Mutating a minibinder against a Sphingomonas phosphoribosylanthranilate isomerase

A cysteine at the end of a β-strand marks this site on phosphoribosylanthranilate isomerase, an enzyme of tryptophan biosynthesis, here from an unclassified Sphingomonas. The binder is a 66-residue miniprotein. All structures and outcomes described here are model predictions, and none has been measured experimentally.

Target sequence: MAAWRHGGMAARLGPMRARIKICCIASPDEARIAITAGADALGLVARMPSGPGPISDRAIAEVTALVPPPVATFLLTSETTADAISAHVRATAPSAVQIVSHIDPAGSGKLAALEPHVRRIQVIHVEGPEALQLIPAYDPCVHAFLLDSGRPNAPVAELGGNRPCA

Starting binder: MLLILIKDGEILLSIPIKKKLKSIEIDRDGDDAKVKLTYKDGSTRTVYLDDDNHVTVEEEENDESQ

The predicted pose of the binder on its target:
Amino acid sequence: MAAWRHGGMAARLGPMRARIKICCIASPDEARIAITAGADALGLVARMPSGPGPISDRAIAEVTALVPPPVATFLLTSETTADAISAHVRATAPSAVQIVSHIDPAGSGKLAALEPHVRRIQVIHVEGPEALQLIPAYDPCVHAFLLDSGRPNAPVAELGGNRPCA
Amino acid sequence: MLLILIKDGEILLSIPIKKKLKSIEIDRDGDDAKVKLTYKDGSTRTVYLDDDNHVTVEEEENDESQ
């Protein structure tokens, strides 16, 4: 499996420690638990075709307003165009947007111009090695990739089933 | 809620948090990480990540907490 890759837009950093993200945060109370524990990032899931955890854009904005700057807020968006994602970012005020589908890389470039201060994370769904061929086209336009192989390293059966939320 | 461990752009673990939480405790030692989930019923789930990216999950179900 390919490792985490820094996009060409971001400064290159050496090896990084594991990051702990608490995804599908649904309320300020849940956010406080994660922040107090020292999580690196919160995941806030907007409308999705499938998967657990979606909350309204208003509820997402309520959470992001409370999160201190050192903790990243990841908006998980299913929007696929630069204009729609830009509007989504403005409605919810996250520090980062996690683009959960393989959108047109030209849209990522346009989004960079529309929202230059929001970090862009492109999810790559790795179903086989050919998925990694997508990376070069996104690389100049995103800050990071998240490689999702769909096979979490989990020992309990009830631990699976929530891959889109990652 | 989901607990997600990410290293080098790869999801190492994604597990659901299915019970009402009392607390989360995160401890780091270099590249090692330990995440302890304590549920309101007193049970726990502990996730260990070592520097070889091996993930171990332990569960303790009793009401031993104070």

The binder's first strand pairs with the target strand running from Arg19 to that cysteine, Cys23. Its second strand lies by target Leu146 and Asp148, and its third meets a helix bearing target Ile33 and Ala37. Each candidate adds one mutation to the baseline, the best design so far. Mutations always refer to the binder.

1. The predicted affinity conferred by S14K exceeds that of the starting design. On the second strand, serine only grazes target Leu159, Arg163 and Ala166, whereas the longer, positive lysine forms a salt bridge with target Asp148, the likely source of the gain. Binder Ile11 also gains a backbone hydrogen bond with target Leu147, while binder Ile15 and Leu21 lose contact with target Leu159 and Ile33, respectively. S14K enters the baseline.

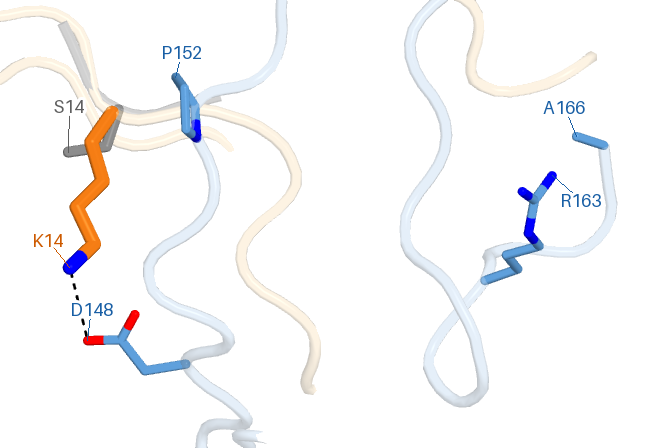
S14K with target Asp148, Arg163 and Ala166, showing the old side chain in gray, the new one in orange and target residues in blue. Dashes in these pictures mark polar contacts in a single prediction; the text goes by what most predictions agree on, which may be fewer bonds.

2. Carrying D52N, the binder is predicted to bind about as well as the baseline. Neither aspartate nor its neutral counterpart makes steady target contact from this loop, so the charge seems to matter little. Binder Lys14 picks up a hydrogen bond to the backbone of target Arg163, without evident benefit. Asp52 stays.

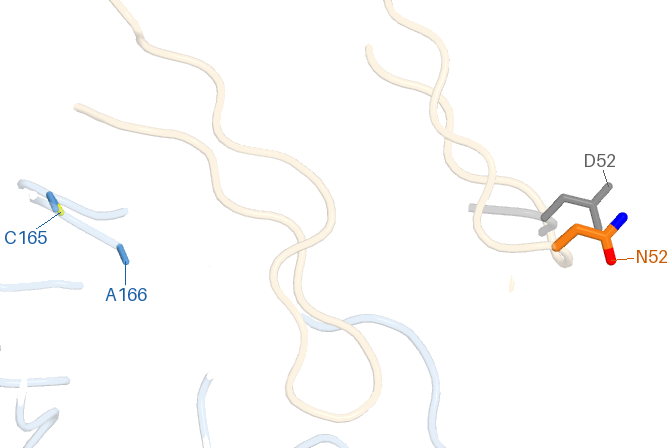
D52N with target Cys165 and Ala166.

3. The computed effect of K14E on binding is detrimental. The salt bridge to target Asp148 disappears, and glutamate rests against target Ala166 instead. Lysine now outperforms both a neutral and an acidic residue here, which suggests that charge pairing with Asp148 is what counts. Lys14 is retained.

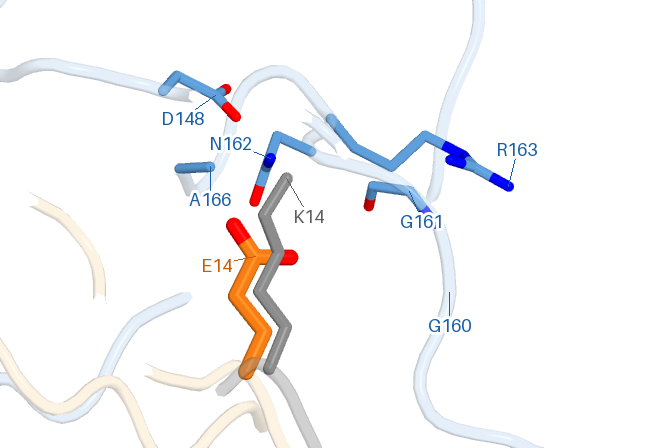
K14E with target Asp148, Arg163 and Ala166.

4. Following V57F, the modelled complex shows impaired binding. In the baseline, this sixth-strand valine has no steady target contact, and phenylalanine merely brushes target Asn153. The contacts do not explain the loss, though replacing a β-branched residue with a bulky ring could unsettle the binder's own sheet. The mutation is dropped.

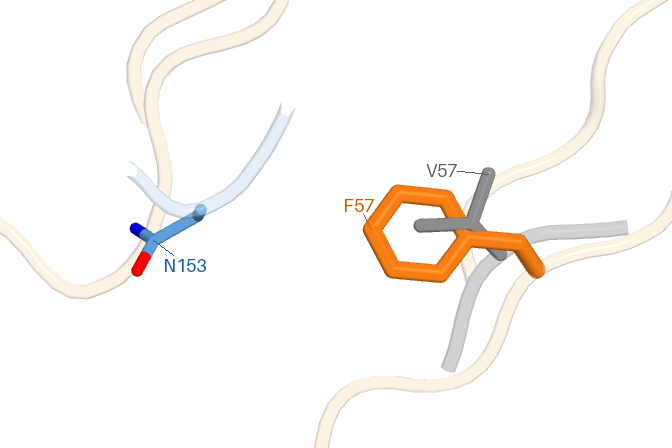
V57F with target Asn153.

5. Variant K7R is predicted to be affinity-enhancing. At the end of the first strand, lysine lies against target Ala18, while arginine hydrogen-bonds to the backbone of target Met16. The charge is the same, so the advantage probably comes from the reach and hydrogen-bond donors of the guanidinium group. K7R joins S14K in the baseline.

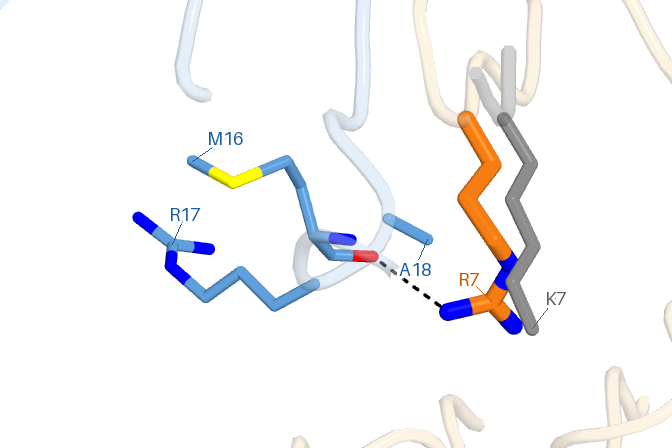
K7R with target Met16, Arg17 and Ala18.

6. The predicted affinity conferred by M1K falls far below that of the baseline. Methionine, which opens the first strand, nestles against target Ile22, Ile25 and Glu30. Lysine forms a salt bridge with Glu30 but leaves both isoleucines, and binder Leu2 loses its packing against target Cys23. The ion pair apparently cannot repay the lost hydrophobic contact. Met1 stays.

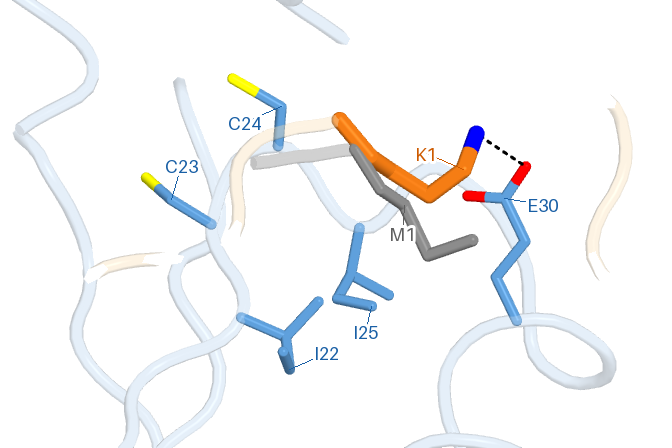
M1K with target Ile22, Ile25 and Glu30.

7. Carrying I4W, the design is expected to bind more weakly than the baseline. Tryptophan keeps this first-strand position's backbone hydrogen bond with target Lys21 and its contacts with Lys21 and Cys23, and extends to target Gln98. However, the pose shifts: binder Leu2 loses its packing against target Cys23, and binder Arg7 settles against target Ala18. The indole may be too large for the original strand fit. Ile4 is kept.

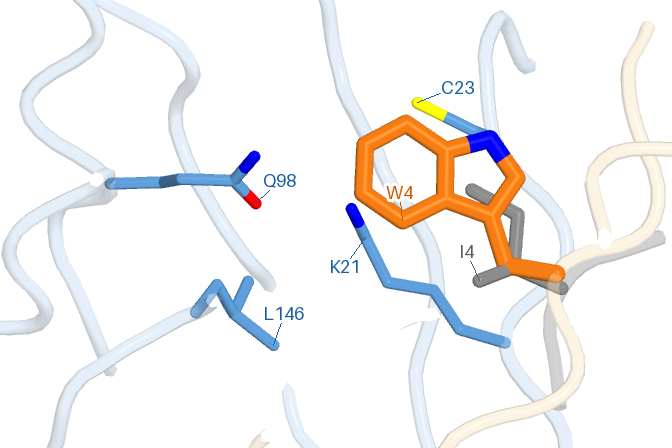
I4W with target Lys21, Cys23, Gln98 and Leu146.

8. The modelled effect of L49V on binding is unfavorable. Both side chains only skim target Ala18 from the fifth strand, and binder Arg7 gains contact with that same alanine. Little at the interface accounts for the decline, so the shorter side chain may be a poorer fit within the binder itself. Leu49 remains.

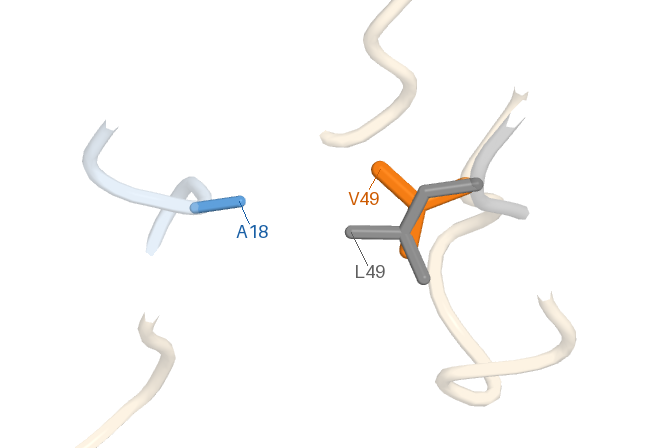
L49V with target Ala18.

9. Following I26V, the complex shows severely impaired binding in the prediction. This third-strand isoleucine fits against target Ile20, Ala37 and Ala39, and valine, one carbon shorter, no longer reaches Ala39. Binder Ile24 also loses target Ile22, and binder Glu10 loses target Leu147. New contacts from binder Arg7 to target Ala18, and from binder Arg28 to target Ala18 and Ile20, do not compensate. This hydrophobic patch seems to need filling closely, and the baseline keeps Ile26.

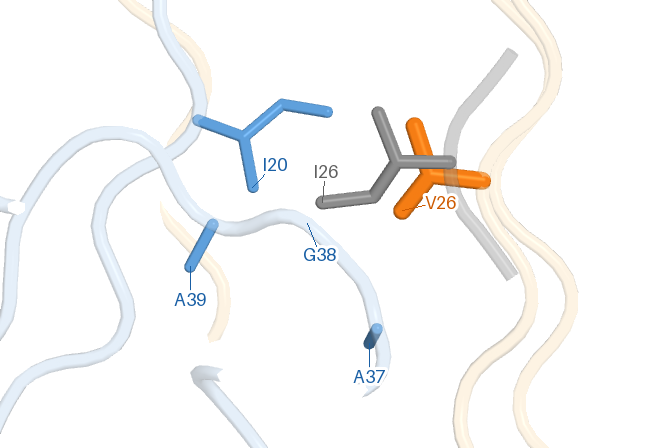
I26V with target Ile20, Ala37 and Ala39.

10. Variant I6F is classed as affinity-lowering by the prediction. The first-strand backbone hydrogen bond with target Arg19 survives, as does contact with target Leu146, but the ring lies against Arg19 where isoleucine met target Lys21. The pose shifts, bringing binder Leu5 against target Ile20 and binder Arg7 against target Ala18. As at position 4, aromatic bulk appears to disturb the fit of the paired strands. The mutation is set aside.

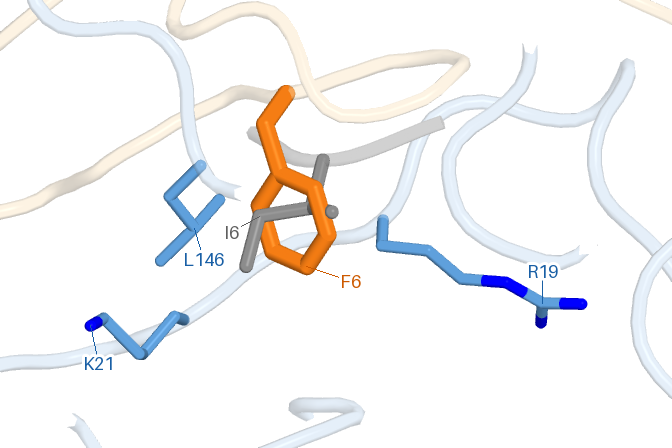
I6F with target Arg19, Lys21 and Leu146.

11. The computed affinity conferred by M1I trails the baseline by a wide margin. Isoleucine retains contact with target Glu30 but, like lysine, misses target Ile22 and Ile25. Binder Leu13 newly meets target Pro155. Hydrophobicity alone is evidently insufficient at position 1, which probably needs a side chain that is long and flexible as well as nonpolar. Met1 is again retained.

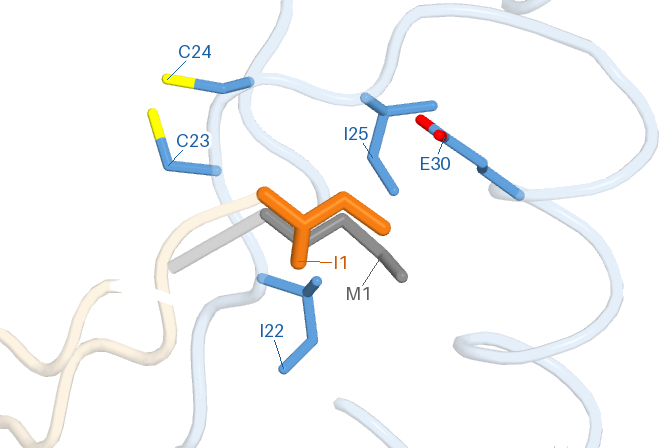
M1I with target Ile22, Ile25 and Glu30.

12. Carrying I26G, the design is predicted to be a far weaker binder than the baseline. Glycine removes the side chain that meets target Ile20, Ala37 and Ala39, and may also loosen the third strand. The candidate cannot be placed reliably on the target, so its contacts are unknown. Together with valine, it points to a need for nonpolar volume here. Ile26 stays.

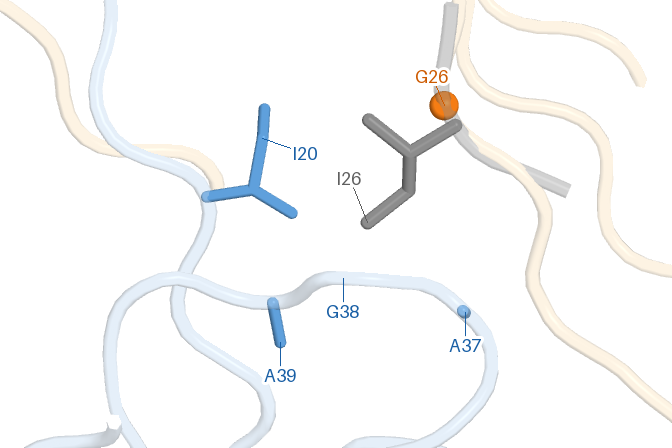
I26G, with the variant laid onto the baseline pose, beside target Ile20, Ala37 and Ala39.

13. The predicted effect of L5K on binding is roughly neutral. On the first strand, leucine has only glancing contact with target Arg19 and Ile20, and lysine only with target Phe145. The candidate adopts a different pose, however, so this is weak evidence that the original interface tolerates a charge here. The baseline is unchanged.

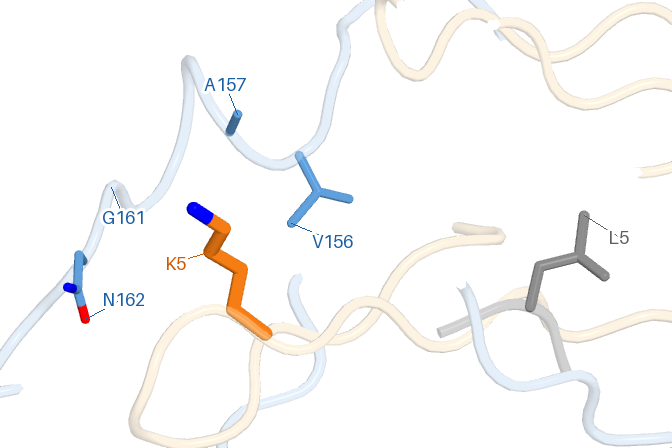
L5K, with the old binder laid onto the new pose, beside target Val156, Ala157, Gly161 and Asn162.

14. Following R28E, the modelled complex shows greatly impaired binding. This third-strand arginine forms a salt bridge with target Asp40 while lying against the like-charged target Arg17. Glutamate pairs with Arg17 instead, but the Asp40 bridge is gone and binder Ile26 loses target Ala39. The Asp40 pairing seems worth more than relieving the repulsion, perhaps because it helps seat Ile26. Arg28 is kept.

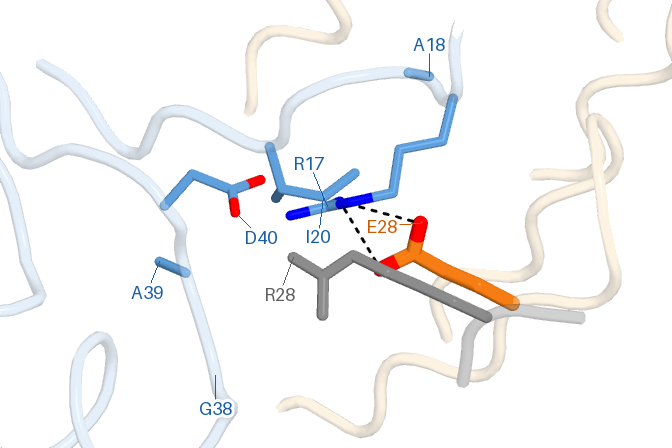
R28E with target Arg17, Ala39 and Asp40.

15. Variant L13A is computed to be affinity-enhancing. On the second strand, leucine presses against target Asn153, whereas alanine hardly reaches it. No new contact explains the gain, though a large nonpolar side chain may suit this polar loop residue poorly. L13A is carried into the baseline.

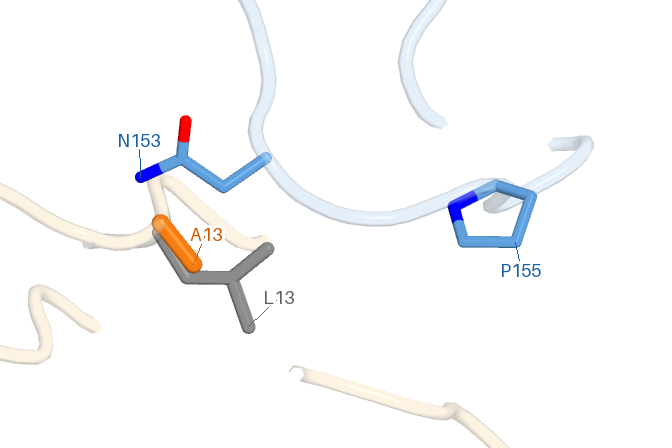
L13A with target Asn153 and Pro155.

16. The predicted affinity conferred by L2F about equals that of the baseline. The first-strand backbone hydrogen bond with target Cys23 persists, while side-chain contact moves from Cys23 to target Cys24, Pro52 and Cys165. The ring seems to find room, trading one set of contacts for another of similar value. Leu2 stays.

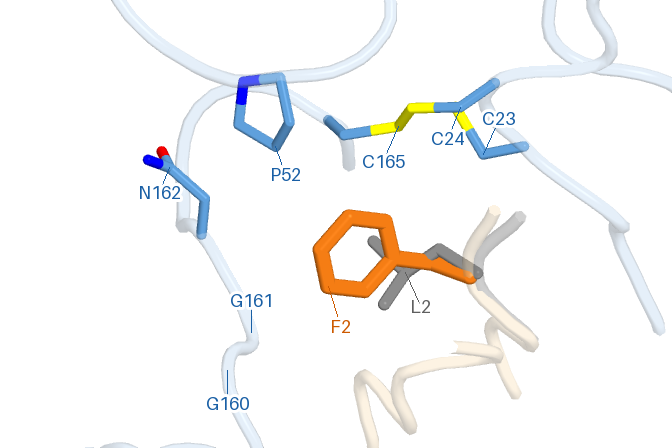
L2F with target Cys23, Cys24, Pro52 and Cys165.

The best design is candidate 15, which carries K7R, L13A and S14K. It is predicted to bind far better than the starting design, and its interface is modelled with confidence.

Final binder: MLLILIRDGEILAKIPIKKKLKSIEIDRDGDDAKVKLTYKDGSTRTVYLDDDNHVTVEEEENDESQ

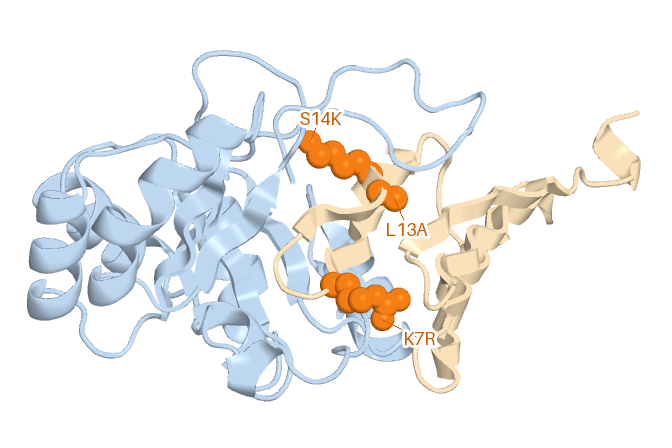
The final complex, with the target in pale blue, the binder in pale orange and the side chains that differ from the start as orange spheres.

The predictions favor a binder that extends the target's sheet, with binder Leu2, Ile4 and Ile6 hydrogen-bonded to the backbone of target Cys23, Lys21 and Arg19, and binder Gly9 and Ile11 to that of target Leu147. They also favor closely fitted nonpolar side chains: methionine at position 1 against target Ile22 and Ile25, isoleucine at positions 4 and 6, and isoleucine at position 26 against target Ile20, Ala37 and Ala39.

Around this core, the preferred binder residues are Lys14 for target Asp148, Arg28 for target Asp40, Arg7 for the backbone of target Met16, and a small Ala13 beside target Asn153. The predictions argue against acids at positions 14 and 28, aromatics at 4 and 6, lysine or isoleucine at 1, and shorter side chains at 26. They also disfavor V57F and L49V, although those positions have little target contact. Across these candidates, a new salt bridge or an added contact does not pay off when it displaces the hydrophobic fit already in place.